Q: The target is a GIY-YIG domain-containing protein from the Patescibacteria group: MKFYYVYLLYNPKKNFIYIGYSENLKQRVQEHDKGKVKSTKFYTPLKLIFYEAYPTRSDAQRREKYLKSNKGRTTLMTMMKDFFEKG

The starting nanobody, numbered sequentially along its chain, is: EVQLVESGGGLVQAGDSLRLSCTASGRTYRRLSRAWFRQAPGKEREFVSVINYDGSSTDYADSVRGRFSISADSAKNTVYLQMNSLKPEDTAVYYCAVVIKLGDDPEYTPANVYHWGQGTQVTVSS

Predicted structure:
């Protein structure tokens, strides 16, 4: 079964979270690390802090769009509550 | 939940300095950055400065770069904004904020704010 991923990359020093979608998470994370992704190339180094997998592309894409919304920010903070609280 | 309390505002003359403080209590979200925004009369809130969780990275709006300095005392959960060479144009309510940057927007805007403080008034007379 093929999975479709929604993932979070994080640079704490730049206070930056990237929300992404990929069908090949390992390869996509490597592309980010190598500075090959336009939207994140100035925010390296990035650490993968979360991912989730869906068996359908549309469910994964809908989740990505939601997490990118204003409501999704609140969800993101709740999902990773203890992670963001640790100093 | 997080509570942010600003202090240090006041009335000063052009050229003076002020230091604002912002102390966080409750759920402080220490991994997230702290920022200062300001709102002049009749204008939208605008970004002033930001500092990351360990104090190693700072940034400033162009209008204050070189005059304002942000710093943190993580032991006290407090961030400071040192404002030097104040101008009448700096007159505003200054807000402390918990922020997180999402996506590739190069600048902080109010949309990046998770939580606002109450604000402190800074008035700079000519």
């Amino acid at each position: 079964m093929k999975f479709y991923y929604v993932y979070l990359l994080y640079n704490p020093k730049k206070n930056f979270i990237y929300i992404g979608y990929s069908e090949n998470l390992k390869q996509r994370v490597q592309e980010h690390d190598k500075g090959k992704v336009k939207s994140t190339k100035f925010y390296t180094p990035l650490k993968l802090i979360f991912y989730e997998a869906y068996p359908t592309r549309s469910d994964a894409q809908r989740r990505e769009k939601y997490l990118k919304s204003n409501k999704g920010r609140t969800t993101l903070m709740t999902m990773m509550k203890d992670f963001f609280e640790k100093g | 939940e997080v509570q942010l309390v600003e202090s240090g505002g006041g009335l000063v003359q052009a050229g003076d300095s002020l230091r604002l403080s912002c102390t966080a209590s409750g759920r402080t979200y220490r991994r997230l950055s702290r920022a200062w925004f300001r709102q002049a009369p009749g204008k939208e809130r605008e970004f002033v400065s930001v500092i990351n969780y360990d104090g190693s990275s700072t940034d400033y709006a162009d209008s204050v770069r070189g005059r304002f300095s942000i710093s943190a005392d993580s032991a006290k959960n407090t961030v400071y904004l040192q404002m030097n060479s104040l101008k009448p144009e700096d007159t505003a309510v200054y807000y402390c904020a918990v922020v997180i940057k999402l996506g590739d927007d190069p600048e902080y805007t109010p949309a990046n704010v998770y939580h606002w403080g109450q604000g402190t008034q800074v008035t700079v007379s000519s």

A: Every structure and binding outcome here is computed, and none is measured.

Q: The first step is K101M in the binder's CDR3, where the lysine's backbone hydrogen-bonds with the backbone of target N15 and I17. What happens?

A: Predicted binding is essentially unchanged, so the parent sequence stays. Methionine keeps those bonds and rests against target F16, while binder Y108 loses its bond to N15. The backbone probably matters more here than the charge.

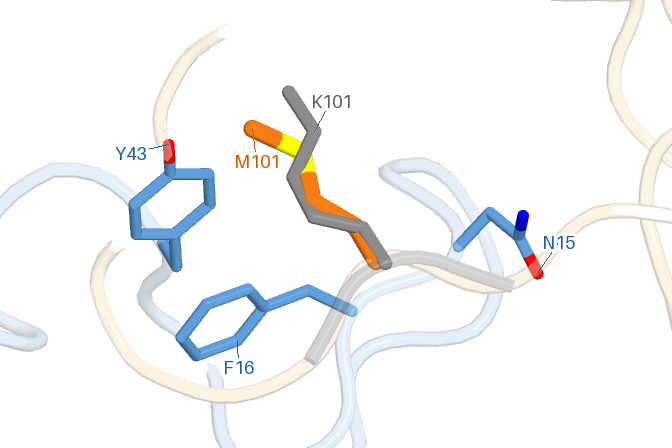
Binder change K101M beside target N15, F16 and Y43, with the old side chain gray, the new one orange and target residues blue. Only one of the repeated predictions is pictured each time, with dashes for its possible hydrogen bonds; a bond that most other predictions lack is treated as absent in the text.

Q: What about D54N in CDR2? The aspartate only grazes target K13.

A: Expected affinity stays level, and the change is dropped. Asparagine makes no lasting contact, suggesting that the charge contributes little in this setting.

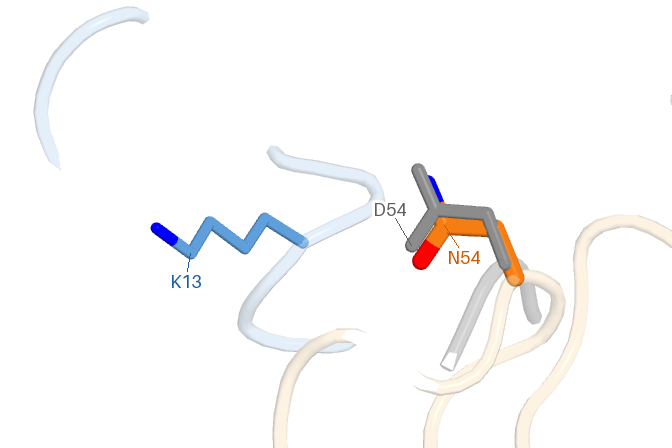
D54N with target K13.

Q: Next come R30G in CDR1 and Y108F in CDR3. R30 bonds backbone to backbone with target F84, and Y108 hydrogen-bonds to target N15.

A: The pair leaves predicted binding about where it is and is not kept. G30 bonds to the backbone of target E85 instead, and F108, lacking a hydroxyl, only brushes N15. Binder R31 and I100 gain contacts with target K86 and Y10 respectively, while binder A111 loses its bond to target R73. Gains and losses may cancel.

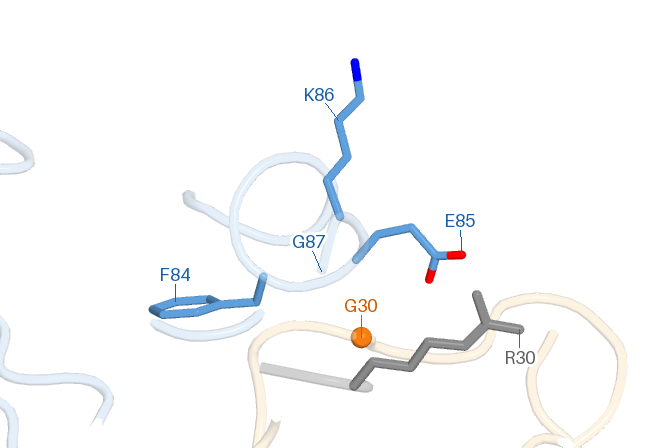
R30G with target F84, E85, K86 and G87.

Q: How does R30I fare with S33V? R30 has that backbone bond to target F84, and S33, also in CDR1, lies against target N15, bonding through both backbone and side chain.

A: This is a poorer predicted binder, and the parent sequence stands. The complex cannot be modelled reliably, so the new contacts are unknown. Branched valine might crowd N15, but the isoleucine could also be responsible.

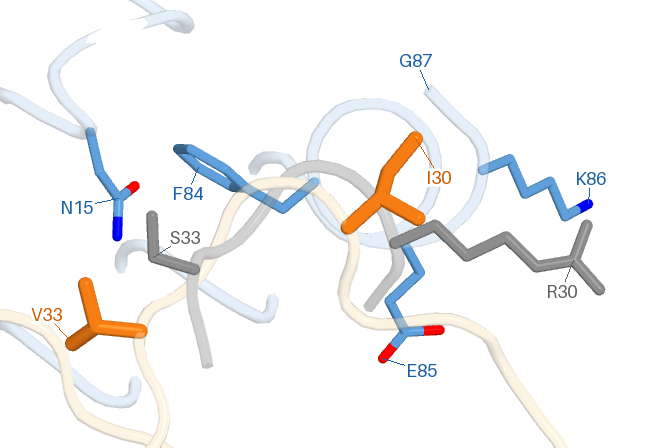
R30I and S33V with target N15, F84, E85, K86 and G87.

Q: And R30Y with L102R? R30 again starts from its F84 bond, while L102 in CDR3 touches target I17 and R73.

A: No real shift in affinity is predicted, so neither is retained. Y30 lies against target K86 and G87, and binder R27 loses contact with target K81. R102 keeps the leucine's partners, adds target K68 and L76, and bonds to the backbone of L67, K68 and S69. Placing a positive charge among basic residues may offset those additions.

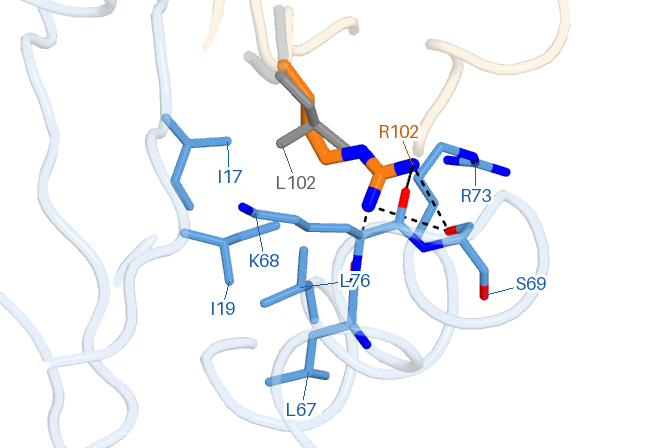
L102R with target I17, I19, L67, K68, S69, R73 and L76.

Q: What does A111R do in CDR3? The alanine's backbone hydrogen-bonds to target R73.

A: It is predicted to strengthen binding and enters the parent sequence. The backbone bond persists, but the arginine sits near the like charge of R73, and binder N52 and I100 loosen from target K13 and F84 respectively. These contacts do not explain the gain.

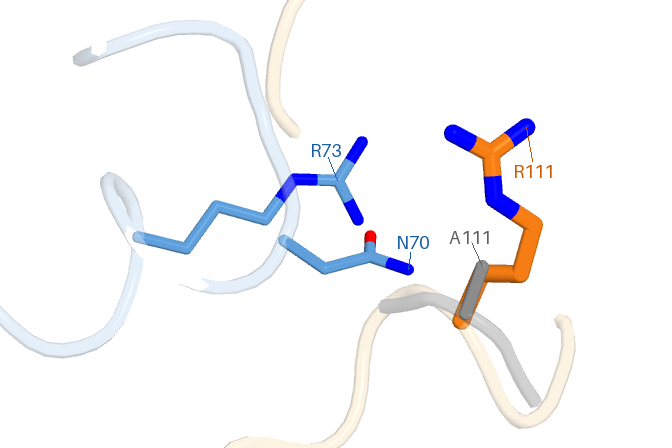
A111R with target N70 and R73.

Q: Then there is R31G in CDR1. R31 lies against target F83, F84 and K86, bonds to the backbone of F83, and uses its own backbone to bond with Y10 and F84.

A: Predicted binding holds steady, and the parent sequence keeps arginine. Glycine gives up the side-chain contacts but preserves the bonds to Y10 and F84, so the backbone seems to do the important work.

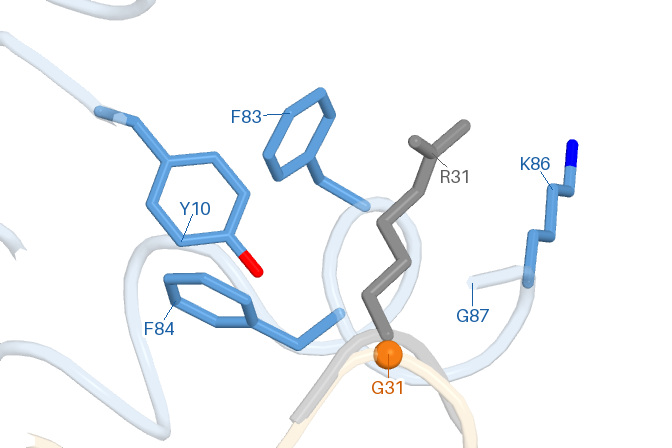
R31G with target Y10, F83, F84, K86 and G87.

Q: What follows from Y108E, which replaces the tyrosine bonded to target N15?

A: It makes little difference to expected affinity and is set aside. Glutamate finds no consistent partner. Together with the earlier phenylalanine, this suggests that the tyrosine's bond is dispensable.

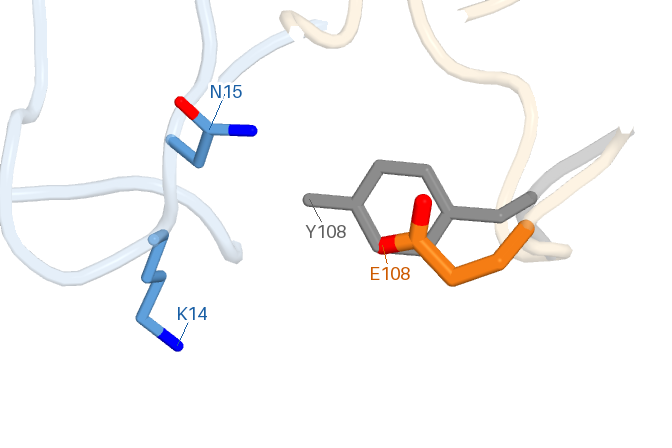
Y108E with target K14 and N15.

Q: The next step combines R27E and L32D in CDR1. R27 touches target K81 and E85 and forms a salt bridge with D82, while L32 rests against target M77 and F84.

A: The pair is predicted to weaken binding sharply and is discarded. No dependable binding arrangement emerges. Glutamate could repel D82 and E85, and aspartate would put a charge against a hydrophobic patch. Either or both could account for the loss.

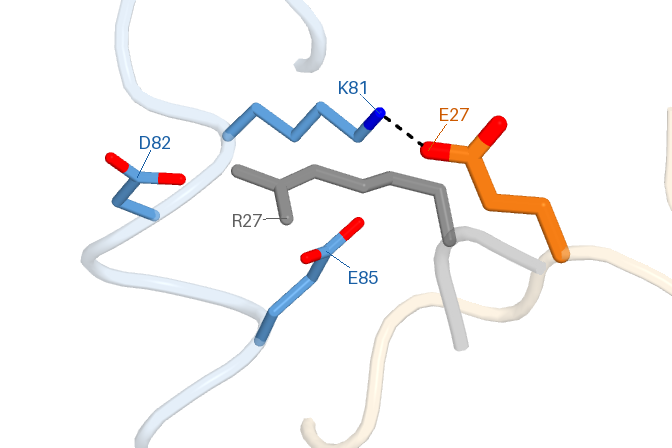
R27E with target K81, D82 and E85.

Q: How about G103Q in CDR3? The glycine bonds backbone to backbone with target I17.

A: The result is a better predicted binder, which becomes the parent sequence. Glutamine keeps that bond, lies along target Y18 and I19, and hydrogen-bonds to the backbone of I19. It probably helps by extending the loop's hold along this target strand.

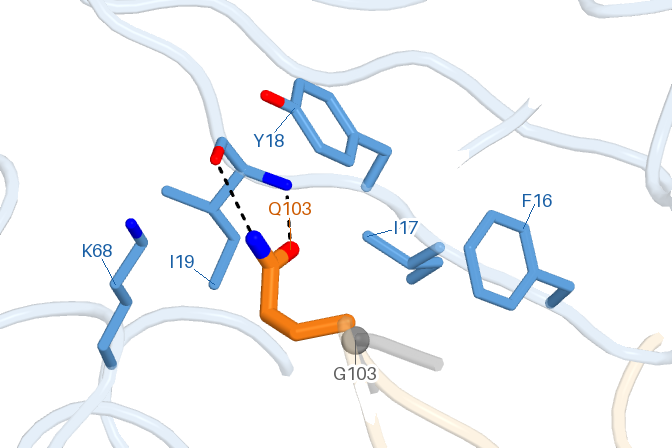
G103Q with target F16, I17, Y18, I19 and K68.

Q: Now take D104E with Y114F, both in CDR3. D104 has no regular partner, and Y114 touches target M77.

A: Together they are expected to enhance affinity, and both carry forward. E104 reaches target K68, and F114 contacts target T74 as well as M77. Binder T28 gains a bond to target E85 as binder R30 loses one. A longer acid and a less polar ring may each fit better, but this step cannot separate them.

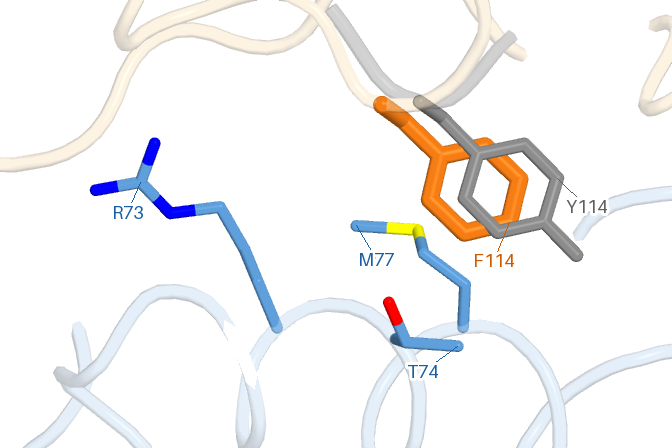
Y114F with target R73, T74 and M77.

Q: What happens with N52H in CDR2, where the asparagine makes only glancing contact with target K13?

A: It is expected to reduce affinity, so asparagine stays. Histidine presses against K13 and bonds to the backbone of target P12 and K13. Binder R27 and R30 also gain contacts, but F114 loses target T74. The larger ring might shift the whole binder, though the contacts offer no clear explanation.

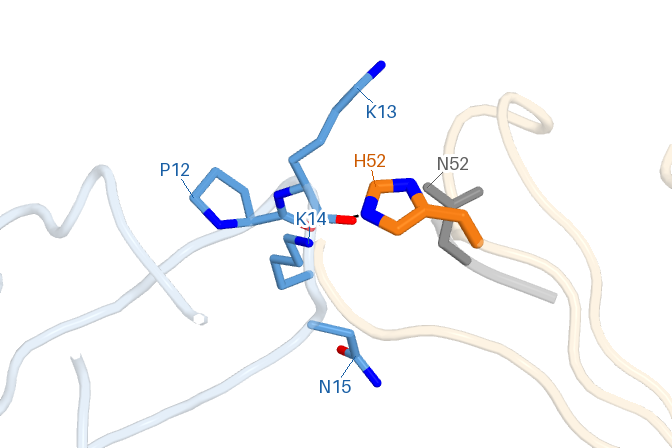
N52H with target P12, K13, K14 and N15.

Q: And S33G with D105Y? S33 touches and hydrogen-bonds to target N15, while D105 in CDR3 forms a salt bridge with target R73.

A: Binding is predicted to strengthen, and both join the parent sequence. G33 keeps only the backbone bond to N15, and Y105 lies against R73. Binder N52 and Y53 gain contacts with target K13. Glycine may let the binder settle closer, and an aromatic ring can suit an arginine's flat end, but neither change is isolated.

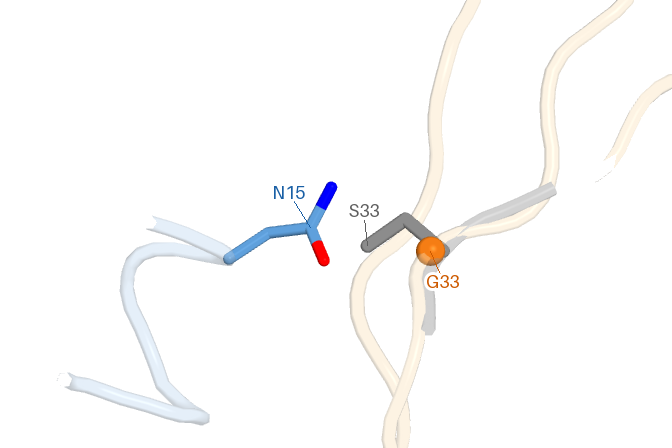
S33G with target N15.

Q: What of L102T? The leucine sits against target I17 and R73.

A: This gives a better predicted binder and is carried forward. Threonine touches target I19 instead, and binder Y105 gains a hydrogen bond to target N70. Binder K101 and Q103 lose contact with target Y43 and F16 respectively. A compact side chain may let the loop reseat in a way that leucine and arginine do not.

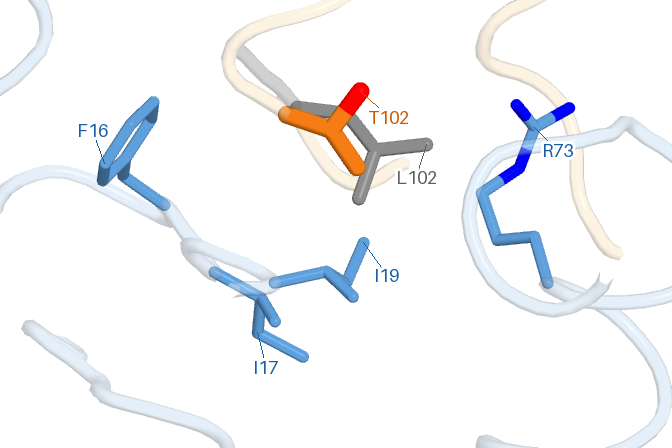
L102T with target F16, I17, I19 and R73.

Q: Y105F removes the hydroxyl from a tyrosine that bonds to target N70 and lies against R73. Does that matter?

A: Predicted affinity hardly moves, and tyrosine remains. Phenylalanine only skims target K68, N70 and R73, while binder F114 picks up target T78. The N70 bond appears not to be essential.

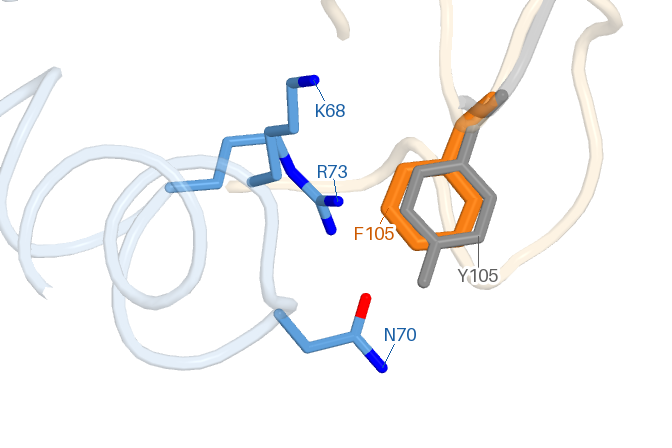
Y105F with target K68, N70 and R73.

Q: What about E104D, which shortens the side chain resting on target K68?

A: It is a comparable predicted binder, so the parent sequence is unchanged. Aspartate scarcely reaches K68, binder T102 loses target I19, and binder Y105 loses its N70 bond. Since this reversal costs so little, Y114F may have supplied more of their joint gain, though the surrounding sequence now differs.

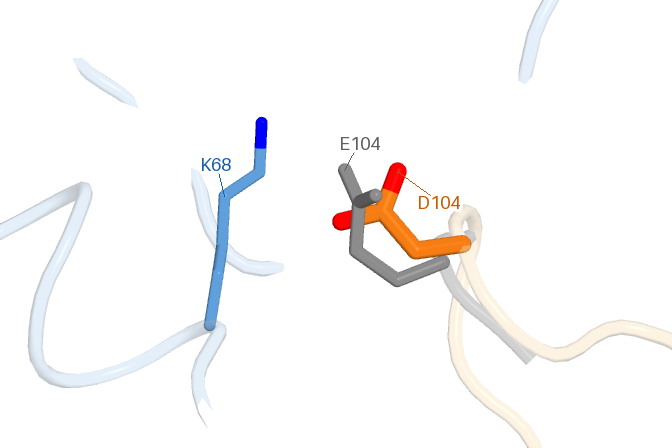
E104D with target K68.

Q: How do K101T and T102P fare together? K101 bonds to the backbone of target N15 and I17 and touches F16, while T102 touches target I19.

A: They are expected to reduce affinity greatly, and neither is kept. T101 preserves the lysine's contacts and adds a bond to the backbone of N15, while P102 touches target R73 instead of I19. Binder Q103 regains contacts with target F16 and I17, but binder I100 loses N15 and F16, and Y105 loses N70. Rigid proline beside a branched threonine may distort the loop, although the cost cannot be assigned to either alone.

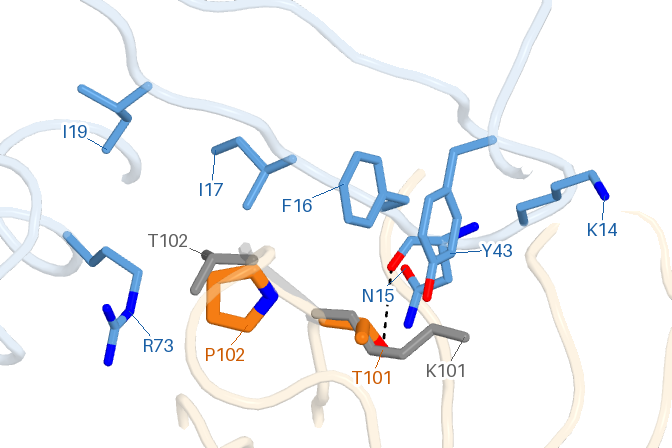
K101T and T102P with target K14, N15, F16, I17, I19, Y43 and R73.

Q: Which design comes out best overall?

A: The parent sequence carrying S33G, L102T, G103Q, D104E, D105Y, A111R and Y114F is a far better predicted binder than the start, with a confidently modelled interface: EVQLVESGGGLVQAGDSLRLSCTASGRTYRRLGRAWFRQAPGKEREFVSVINYDGSSTDYADSVRGRFSISADSAKNTVYLQMNSLKPEDTAVYYCAVVIKTQEYPEYTPRNVFHWGQGTQVTVSS

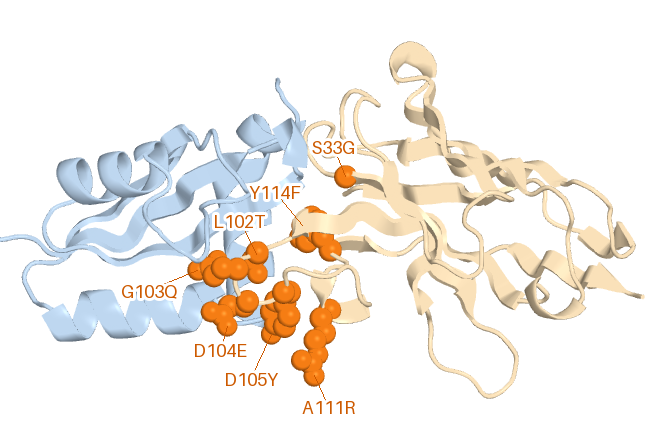
The final complex, with the target pale blue, the binder pale orange and side chains that differ from the start as orange spheres.

Q: What does this target want from a binder?

A: The predictions favor a CDR3 running along the target's N15 to I19 strand, with backbone bonds from binder positions 99 and 101 and a hydrophobic I100. Compact threonine at 102 and a glutamine at 103 that reaches the I19 backbone each improve predicted binding. Facing target R73, T74 and M77, they favor arginine at 111, for unclear reasons, and aromatic rings at 105 and 114, though both rings entered alongside other changes.

In CDR1, they favor hydrophobic L32 against target M77 and F84, positive R27 near target D82, and a small residue at 33 beside target N15, all on evidence from paired changes. Binder positions 30, 31 and 108 tolerate very different side chains, with 31 apparently working through its backbone.

They argue against histidine at 52 and against three combinations: acids at 27 and 32, isoleucine at 30 with valine at 33, and threonine at 101 with proline at 102.